Designing an antibody Fv against Prophage PssSM-02

The target was Prophage PssSM-02: MSTYPYIATITVSTENFGGDVEATENPGIRVGLEAVTETLKKVHFVNTLAAPDGATHICVTLDNGLSYYGPIVNGHAELEGGWIAFECDMLTPQELGL

The starting Fv, numbered sequentially along each chain, was: VH: EVQLQESGPSLVKPSQTLSLTCSVTGDSISSKTWSWIRKFPGNKLEYMGYISSDGTYVYHPSLKSRISITRDTSKNQHYLQLSSVTTEDTATYYCANGSHDYWGEGTLVTVSA VL: DIVLTQSPATLSVTPGDSVSLSCRASQSVDFILHWYQQKSHESPRLLIKYASIRASGIPSRFSGSGSGTDFTLSINSVETEDFGMYFCQQEGEQPKTFGGGTKLEIK

Folding the sequences together gives this model.
């Protein structure tokens, strides 16, 4: 991912989004969203994200109102940015032609 | 619990179209991705293609001219059609969800004159 | 197409042995490599997803490792219910492809 066309709120949590025990919300994050497979999405973000210890799930809510939620499978983070891969069947804006 | 079940004929003649149905219970097919996979004699698996949550599809390039994956959300079913079959299409056919943690029981289809 | 080469083709072991099964990709698939078990007359069963994550309900004696081109499925202390075929599958590049399988059989 080489661009960050969206502004999003990224919420990282220790359980399913709807039943979270611990969740950390990161508003105003510049992101790119990539469909790696039809069921795996990767969110690329600038800077760092706060997350609870033992985080298992992520929700990416774009400024256009679309939300992408699922269990985290992998990730990479540095001070300048990173990415999180998570399972999600919902199509990205690019896949929807938006 | 999500359950998948394949149905269709077990014997198809060469040059005919193989048609299979996958019936899904325990989840709606309209929000998910659904796949077809086949297993040839000799334990060779081939990923045939999938249909996405919005009804778009991706097919294995070697099958692109002969395959169709479609769905009927009102029946909660998705379908495989494979045209112009040969004996090389003899295989056990499986449907699965997009993450492949739910599979149908599989159905053996023999292509024979 | 990405070719997945599994080795060995057959592995004969006694229950209680620990084993490792290899899957090598002809080019990098990053971490997008899955492992399946298939017993006779059964459907494939997802064991390990994304190289190292156990699927729901999979016993902890199964583990996966690797990235890029070299991947390993490990079974610690094989049980009698573990005998059967094991396949790797990549989704890093279309078309999605499977390895040729490793047969785990009783010695």
């Amino acid at each position: 991912m080489s661009t960050y066309p969206y502004i999003a709120t990224i919420t990282v949590s220790t359980e399913n989004f709807g039943g979270d025990v611990e969740a950390t919300e990161n508003p105003g994050i510049r992101v790119g969203l990539e469909a790696v497979t039809e069921t795996l999405k990767k969110v690329h973000f600038v800077n760092t994200l706060a997350a609870p210890d033992g985080a298992t799930h992520i929700c990416v809510t774009l400024d256009n109102g679309l939300s992408y939620y699922g269990p985290i499978v992998n990730g990479h983070a540095e001070l300048e940015g990173g990415w999180i891969a998570f399972e999600c069947d919902m199509l990205t804006p690019q896949e929807l032609g938006l | 619990e999500v359950q998948l079940q394949e149905s269709g004929p077990s014997l198809v003649k060469p040059s005919q179209t193989l048609s299979l149905t996958c019936s899904v219970t325990g989840d709606s097919i309209s929000s998910k991705t659904w796949s077809w996979i086949r297993k040839f004699p000799g334990n060779k698996l081939e990923y045939m293609g999938y249909i996405s949550s919005d009804g778009t599809y991706v097919y294995h390039p070697s099958l692109k001219s002969r395959i169709s994956i479609t769905r009927d959300t009102s029946k909660n079913q998705h379908y495989l059609q494979l045209s112009s079959v040969t004996t090389e299409d003899t295989a056990t056919y499986y449907c699965a969800n997009g993450s492949h943690d739910y599979w149908g029981e599989g159905t053996l289809v023999t292509v024979s004159a | 197409d990405i070719v997945l080469t599994q080795s060995p083709a057959t592995l004969s072991v006694t229950p209680g042995d620990s084993v490792s099964l290899s899957c090598r990709a002809s080019q990098s698939v990053d971490f997008i490599l899955h492992w399946y078990q298939q017993k006779s007359h059964e459907s494939p069963r997802l064991l390990i997803k994304y190289a190292s994550i156990r699927a729901s309900g999979i016993p902890s004696r199964f583990s996966g490792s690797g990235s890029g081109t070299d991947f390993t499925l490990s079974i610690n202390s094989v049980e009698t219910e573990d005998f059967g075929m094991y396949f790797c599958q990549q989704e890093g590049e279309q078309p999605k492809t499977f390895g040729g399988g490793t047969k785990l059989e009783i010695k």

None of these binders was made or tested, so all structures and binding effects are computed predictions.

The first design combined light Phe31→Leu and light Tyr50→Phe. The phenylalanine, in CDR-L1, had rested on target Leu40, Asn74 and Trp83, and the tyrosine, in CDR-L2, on target Leu40, Val73 and Glu87. This binder was predicted to stick far worse than the start, which remained the running best. Light Phe50 kept the tyrosine's partners, but light Leu31 only grazed target Asn74. Leucine probably could not cover these strands as a flat ring had.

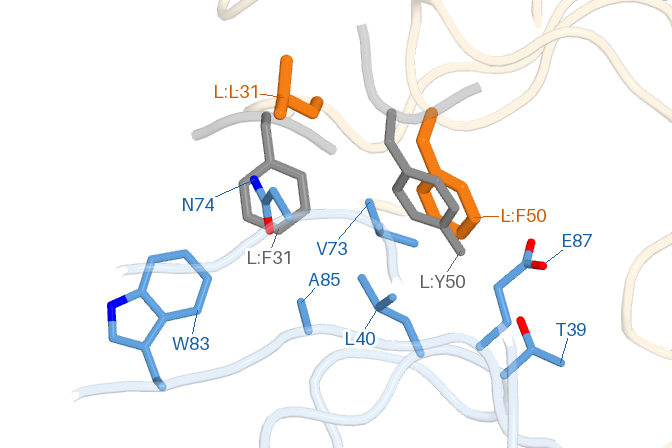
Light Tyr50→Phe and Phe31→Leu, with old side chains gray, new ones orange, and target residues including Leu40, Val73, Asn74 and Trp83 blue. Each close-up shows one of several predicted models, with close polar atoms joined by dashes; the text goes by what most predictions agree on, which may be fewer bonds.

Next came heavy Lys32→Tyr, heavy Asp54→Trp and light Lys96→Asn. The heavy residues had touched target Asp89 and Leu91 respectively, while the light lysine, in CDR-L3, formed a salt bridge with target Glu38. Incorporating these swaps sharply reduced predicted affinity. The tryptophan still met Leu91, but the tyrosine scarcely reached Asp89, the salt bridge vanished, and heavy Thr33 lost its hydrogen bonds to target Asp89. Removing positive charges beside an acidic surface was a plausible cause.

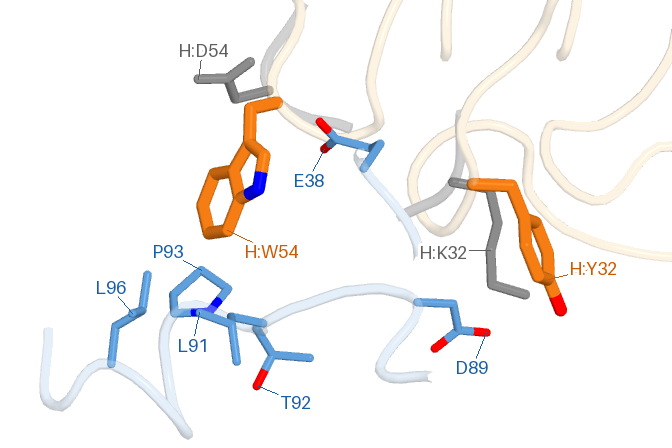
Heavy Asp54→Trp and Lys32→Tyr near target Glu38, Asp89 and Leu91, with the old binder laid onto the new pose.

Another design carried heavy Asp54→Ile, light Asp30→Gln and light Tyr50→Phe. The heavy aspartate had lain against target Leu91, the light aspartate had brushed target Lys42, and the tyrosine had covered target Leu40, Val73 and Glu87. Computed affinity was compromised. All three replacements kept those contacts, so the loss had no clear local explanation, although heavy Thr33 again lost its hydrogen bonds to target Asp89.

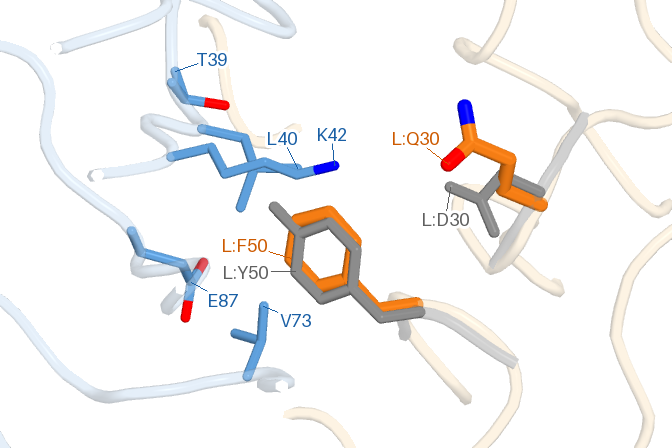
Light Tyr50→Phe and Asp30→Gln with target Leu40, Lys42, Val73 and Glu87.

Heavy Ser31→Leu, Tyr50→His and Gly98→Leu followed. On the target, the serine had skimmed Asp89, the tyrosine had pressed against Glu38, and the glycine had just reached Glu38 and Thr39. These swaps left the predicted interaction about as strong as before, and were not kept. Heavy Leu31 grazed target Glu38, while heavy His50 and Leu98 found no lasting partner. Heavy Thr33 lost its hydrogen bonds and heavy Asp54 left target Leu91, but new packing of heavy Ser99 on target Thr39 and light Glu91 on target Thr37 may have compensated.

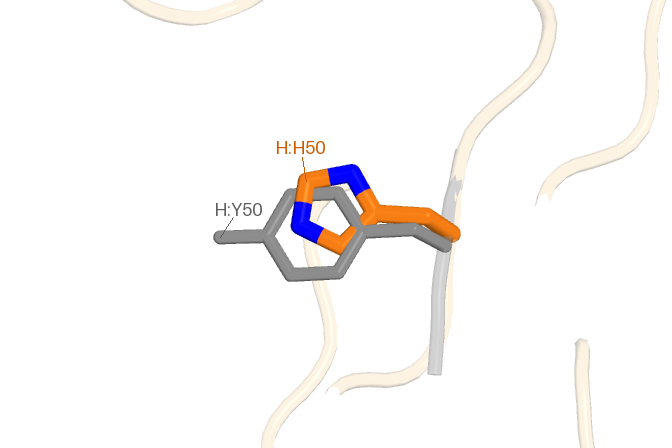
Heavy Tyr50→His, with the old binder laid onto the new pose and no target residue near enough to draw.

The next swaps were heavy Ser99→Tyr, light Tyr50→Arg and light Lys96→His. The serine had lightly touched target Thr39 and Glu87, the tyrosine had covered target Leu40, Val73 and Glu87, and the lysine had paired with target Glu38. This binder was expected to hold far more weakly than the running best. It could not be placed reliably on the target, so no contacts could explain the result.

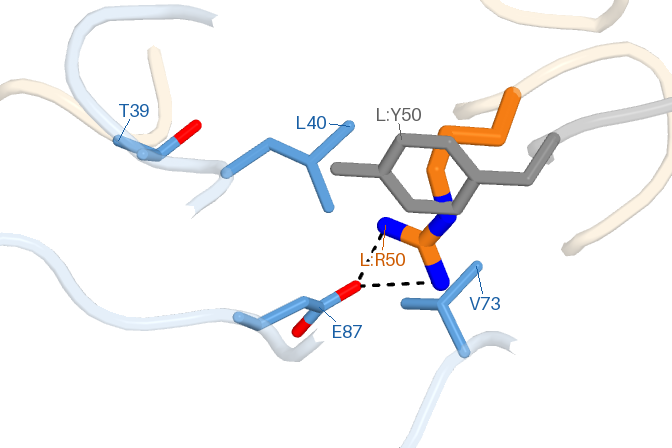
Light Tyr50→Arg with target Thr39, Leu40, Val73 and Glu87.

Light Phe31→Val, Lys49→Asp and Glu91→Tyr were then tried together. The ring had sat on target Leu40, Asn74 and Trp83, the framework lysine had bridged to target Glu87, and the glutamate had lain near the like charge of target Glu38. The swaps greatly reduced modelled affinity. No dependable pose emerged, though shrinking the ring and facing target Glu87 with an acid were both reasonable suspects.

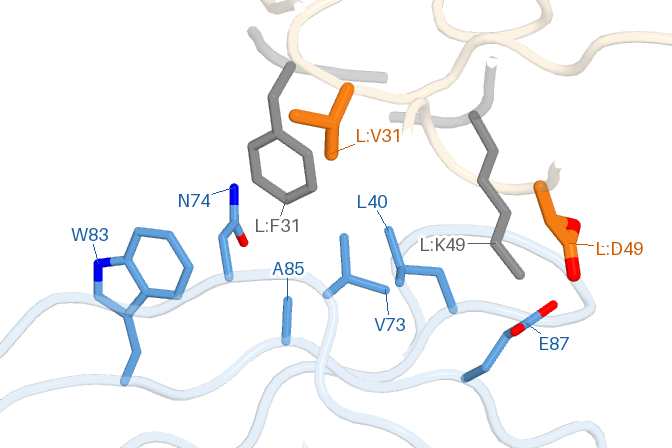
Light Phe31→Val and Lys49→Asp with target Leu40, Asn74, Trp83 and Glu87.

In CDR-H3, heavy Gly98→Ser and Ser99→Arg replaced small residues, the glycine having grazed target Glu38 and Thr39, and the serine target Thr39 and Glu87. Predicted affinity improved, and this became the running best, with both swaps carried forward. Heavy Ser98 settled against target Glu38, while heavy Arg99 lay along target Thr39 and formed a salt bridge with target Asp89. Closer packing and a complementary charge apparently outweighed the loss of heavy Thr33's hydrogen bonds.

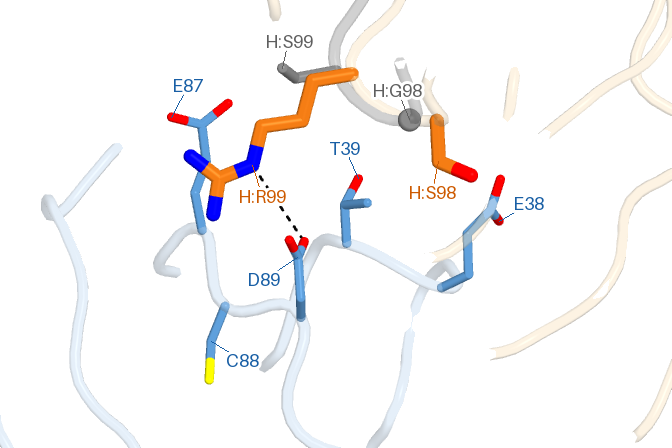
Heavy Ser99→Arg and Gly98→Ser with target Glu38, Thr39, Glu87 and Asp89.

On that background came heavy Asp54→Gln, heavy Arg99→Ser and light Phe31→Ile. On the target, the aspartate had touched Leu91, the arginine Thr39 and Asp89, and the ring Leu40, Asn74, Trp83 and now Ala85. The combination greatly weakened the predicted interaction. The glutamine kept Leu91 and reached target Leu96, hydrogen bonding to its backbone, but the arginine's salt bridge disappeared and the isoleucine only skimmed target Val73 and Asn74. Those losses probably outweighed the new bond.

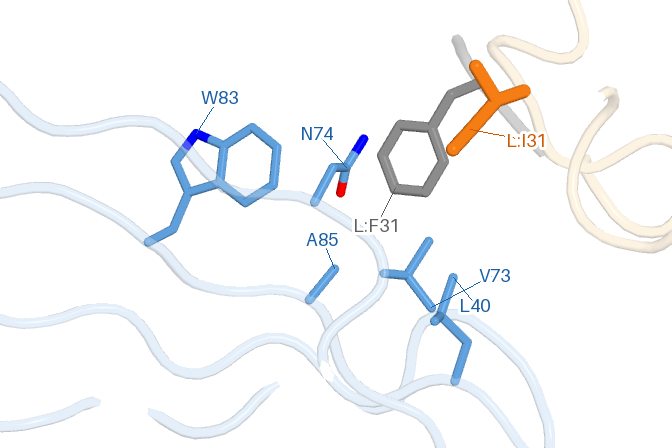
Light Phe31→Ile with target Leu40, Val73, Asn74, Trp83 and Ala85.

A related design paired heavy Asp54→Ser with heavy Arg99→Ser, changing the neighbor of target Leu91 and the partner of target Thr39 and Asp89. It was predicted to bind less well than the running best. The serines made only glancing contact with target Leu91 and Thr39 respectively, presumably for lack of reach. The setback was smaller than the previous one, which hinted that keeping light Phe31 mattered, although heavy position 54 also differed.

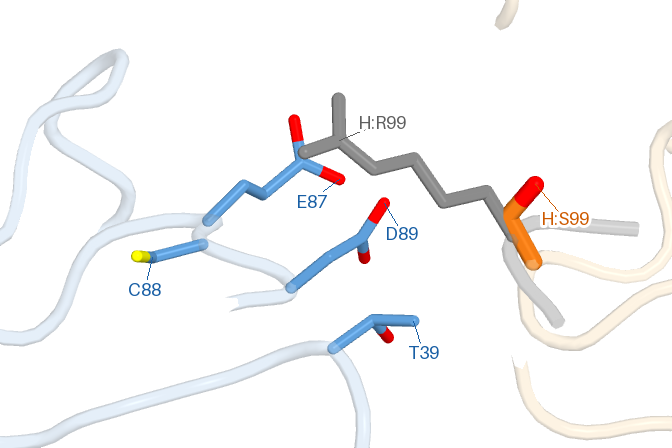
Heavy Arg99→Ser with target Thr39, Glu87, Cys88 and Asp89.

Heavy Ser98→Arg and Arg99→Asn shifted the arginine by one position. The serine had rested on target Glu38, and the original arginine had engaged target Thr39 and Asp89. The shift cut computed affinity steeply. Heavy Arg98 took over the arginine's contacts, salt bridge included, but heavy Asn99 had no stable partner, heavy Thr33 left target Glu38, and heavy Asp54 left target Leu91. Making the bridge from this position may have displaced the neighboring loops.

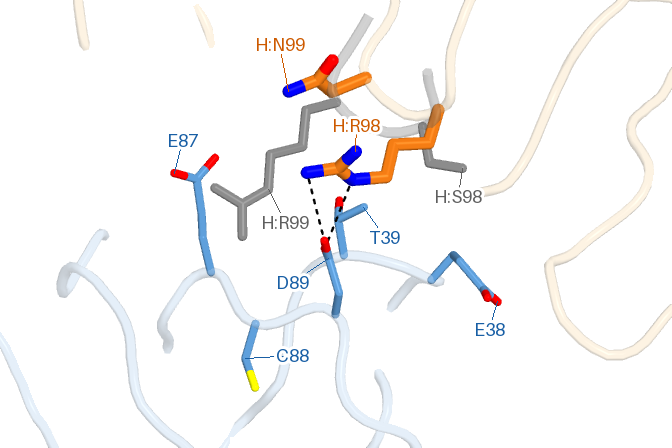
Heavy Ser98→Arg and Arg99→Asn with target Glu38, Thr39, Glu87 and Asp89.

Heavy Tyr50→His was then combined with light Tyr50→Asn and light Lys96→Asn. The heavy tyrosine and light lysine had both engaged target Glu38, and the light tyrosine had spanned target Leu40, Val73 and Glu87. Predicted affinity was severely compromised. Target Glu38 gained hydrogen bonds from heavy His50, Thr33 and Ser52 but lost its salt bridge, and light Asn50 retained only target Val73. Hydrogen bonds seemed a poor exchange for charge pairing and aromatic coverage.

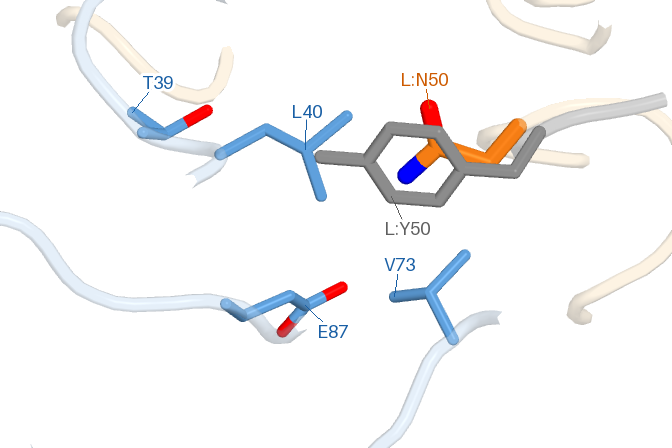
Light Tyr50→Asn with target Thr39, Leu40, Val73 and Glu87.

Another design brought together heavy Arg99→Ser, light Ile32→Val and light Ser52→Asp. In the running best, the arginine had held target Thr39 and Asp89, the isoleucine had touched target Leu40, and the serine had no regular partner. These swaps weakened the modelled interaction. The valine kept Leu40, the new aspartate stayed unengaged, and light Asp30 gained a salt bridge to target Lys42. Heavy Ser99 only brushed target Thr39, making the missing arginine the likeliest cause.

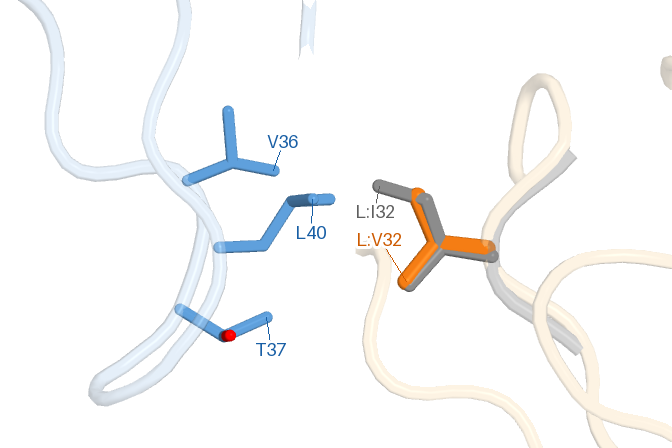
Light Ile32→Val with target Val36, Thr37 and Leu40.

Heavy Arg99→Lys, light Phe31→His and light Tyr50→Phe came next. The arginine had bridged to target Asp89, while the two rings had covered the target strands around Leu40, Val73 and Trp83. This binder was predicted to stick far worse than the running best. The lysine touched target Glu87 and Asp89 without a salt bridge, the histidine only grazed target Leu40, Val73 and Asn74, and light Phe50 preserved the tyrosine's contacts. Despite new hydrogen bonds elsewhere, merely retaining a charge and a ring was apparently insufficient.

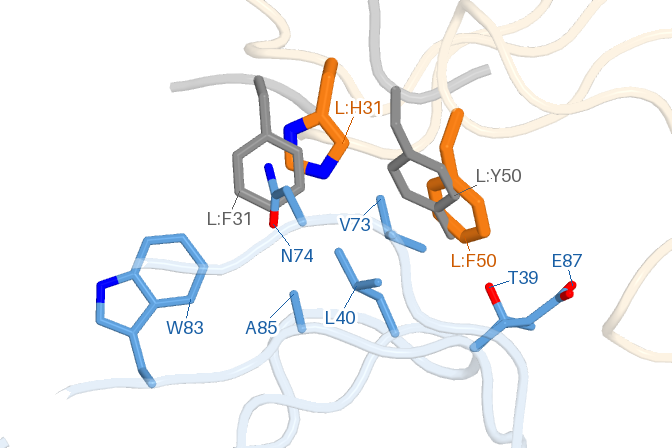
Light Tyr50→Phe and Phe31→His with target Leu40, Val73, Asn74, Trp83 and Glu87.

Heavy Ser98→Arg and light Phe31→His replaced the serine against target Glu38 and the ring on target Leu40, Asn74, Trp83 and Ala85. Incorporating them greatly lowered expected affinity. The binder's placement was too uncertain to interpret, though each swap had already appeared in another design that fared much worse than the running best.

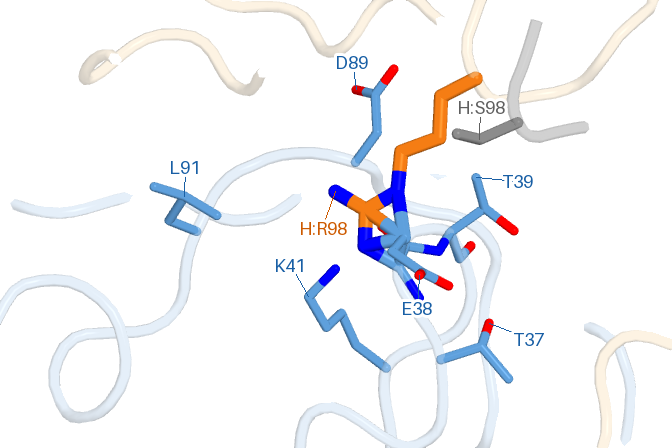
Heavy Ser98→Arg with target Glu38, Thr39, Asp89 and Leu91.

Heavy Ser31→Arg, Thr33→Ser and Ser53→Val altered CDR-H1 and CDR-H2. Heavy Ser31 had just reached target Asp89, the threonine had leaned on target Glu38, and heavy Ser53 had skimmed target Leu91. Predicted affinity improved, and this became the running best. The valine packed against target Asp89, heavy Ser33 stayed on target Glu38, and heavy Ser98 gained a hydrogen bond to that glutamate. Heavy Arg31 hardly touched target Asp89, though its charge may have suited the acidic surroundings. No single swap could be credited.

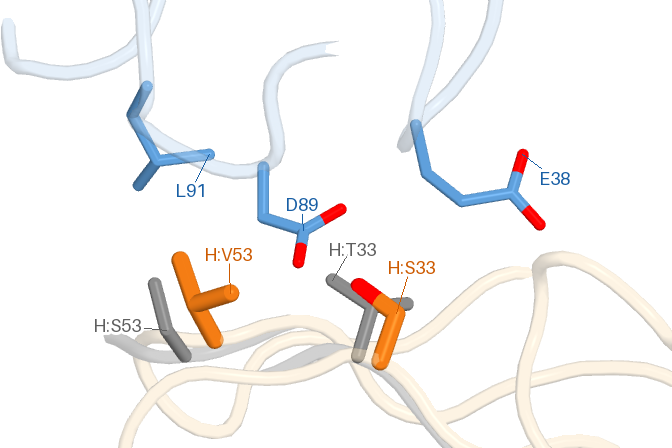
Heavy Thr33→Ser and Ser53→Val with target Glu38, Asp89 and Leu91.

That design was the best overall and was predicted to bind far better than the start. It carried heavy Ser31→Arg, Thr33→Ser, Ser53→Val, Gly98→Ser and Ser99→Arg, with the light chain unchanged: VH: EVQLQESGPSLVKPSQTLSLTCSVTGDSISRKSWSWIRKFPGNKLEYMGYISVDGTYVYHPSLKSRISITRDTSKNQHYLQLSSVTTEDTATYYCANSRHDYWGEGTLVTVSA VL: DIVLTQSPATLSVTPGDSVSLSCRASQSVDFILHWYQQKSHESPRLLIKYASIRASGIPSRFSGSGSGTDFTLSINSVETEDFGMYFCQQEGEQPKTFGGGTKLEIK

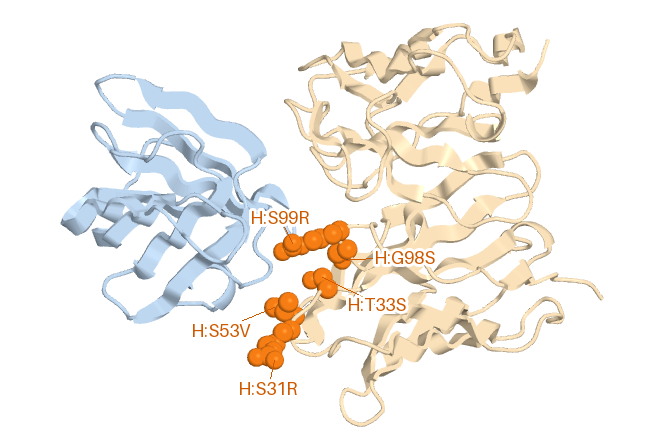
The whole final complex, with the target pale blue, the binder pale orange, and side chains that differ from the start as orange spheres.

The predictions favored aromatic rings over the target's strands and well-placed positive charges beside its acids. Light Phe31 covered target Leu40, Asn74, Trp83 and Ala85, and light Tyr50 covered target Leu40, Val73 and Glu87, flanked by the hydrophobic light Ile32 and Ile53. Light Lys96 paired with target Glu38, light Lys49 with target Glu87, and heavy Arg99, in the final complex, with both target Glu87 and Asp89. Around target Glu38, the favored design had small hydroxyl side chains at heavy 33 and 98 alongside heavy Tyr50, while heavy Lys32 and Val53 met target Asp89 and heavy Asp54 met target Leu91.

The predictions disfavored designs that put an aliphatic residue or histidine at light 31, replaced light Tyr50 or either bridging lysine, gave up heavy Arg99, or placed arginine at heavy 98. Because the swaps always came in groups, these preferences were inferred from recurring patterns rather than isolated one by one.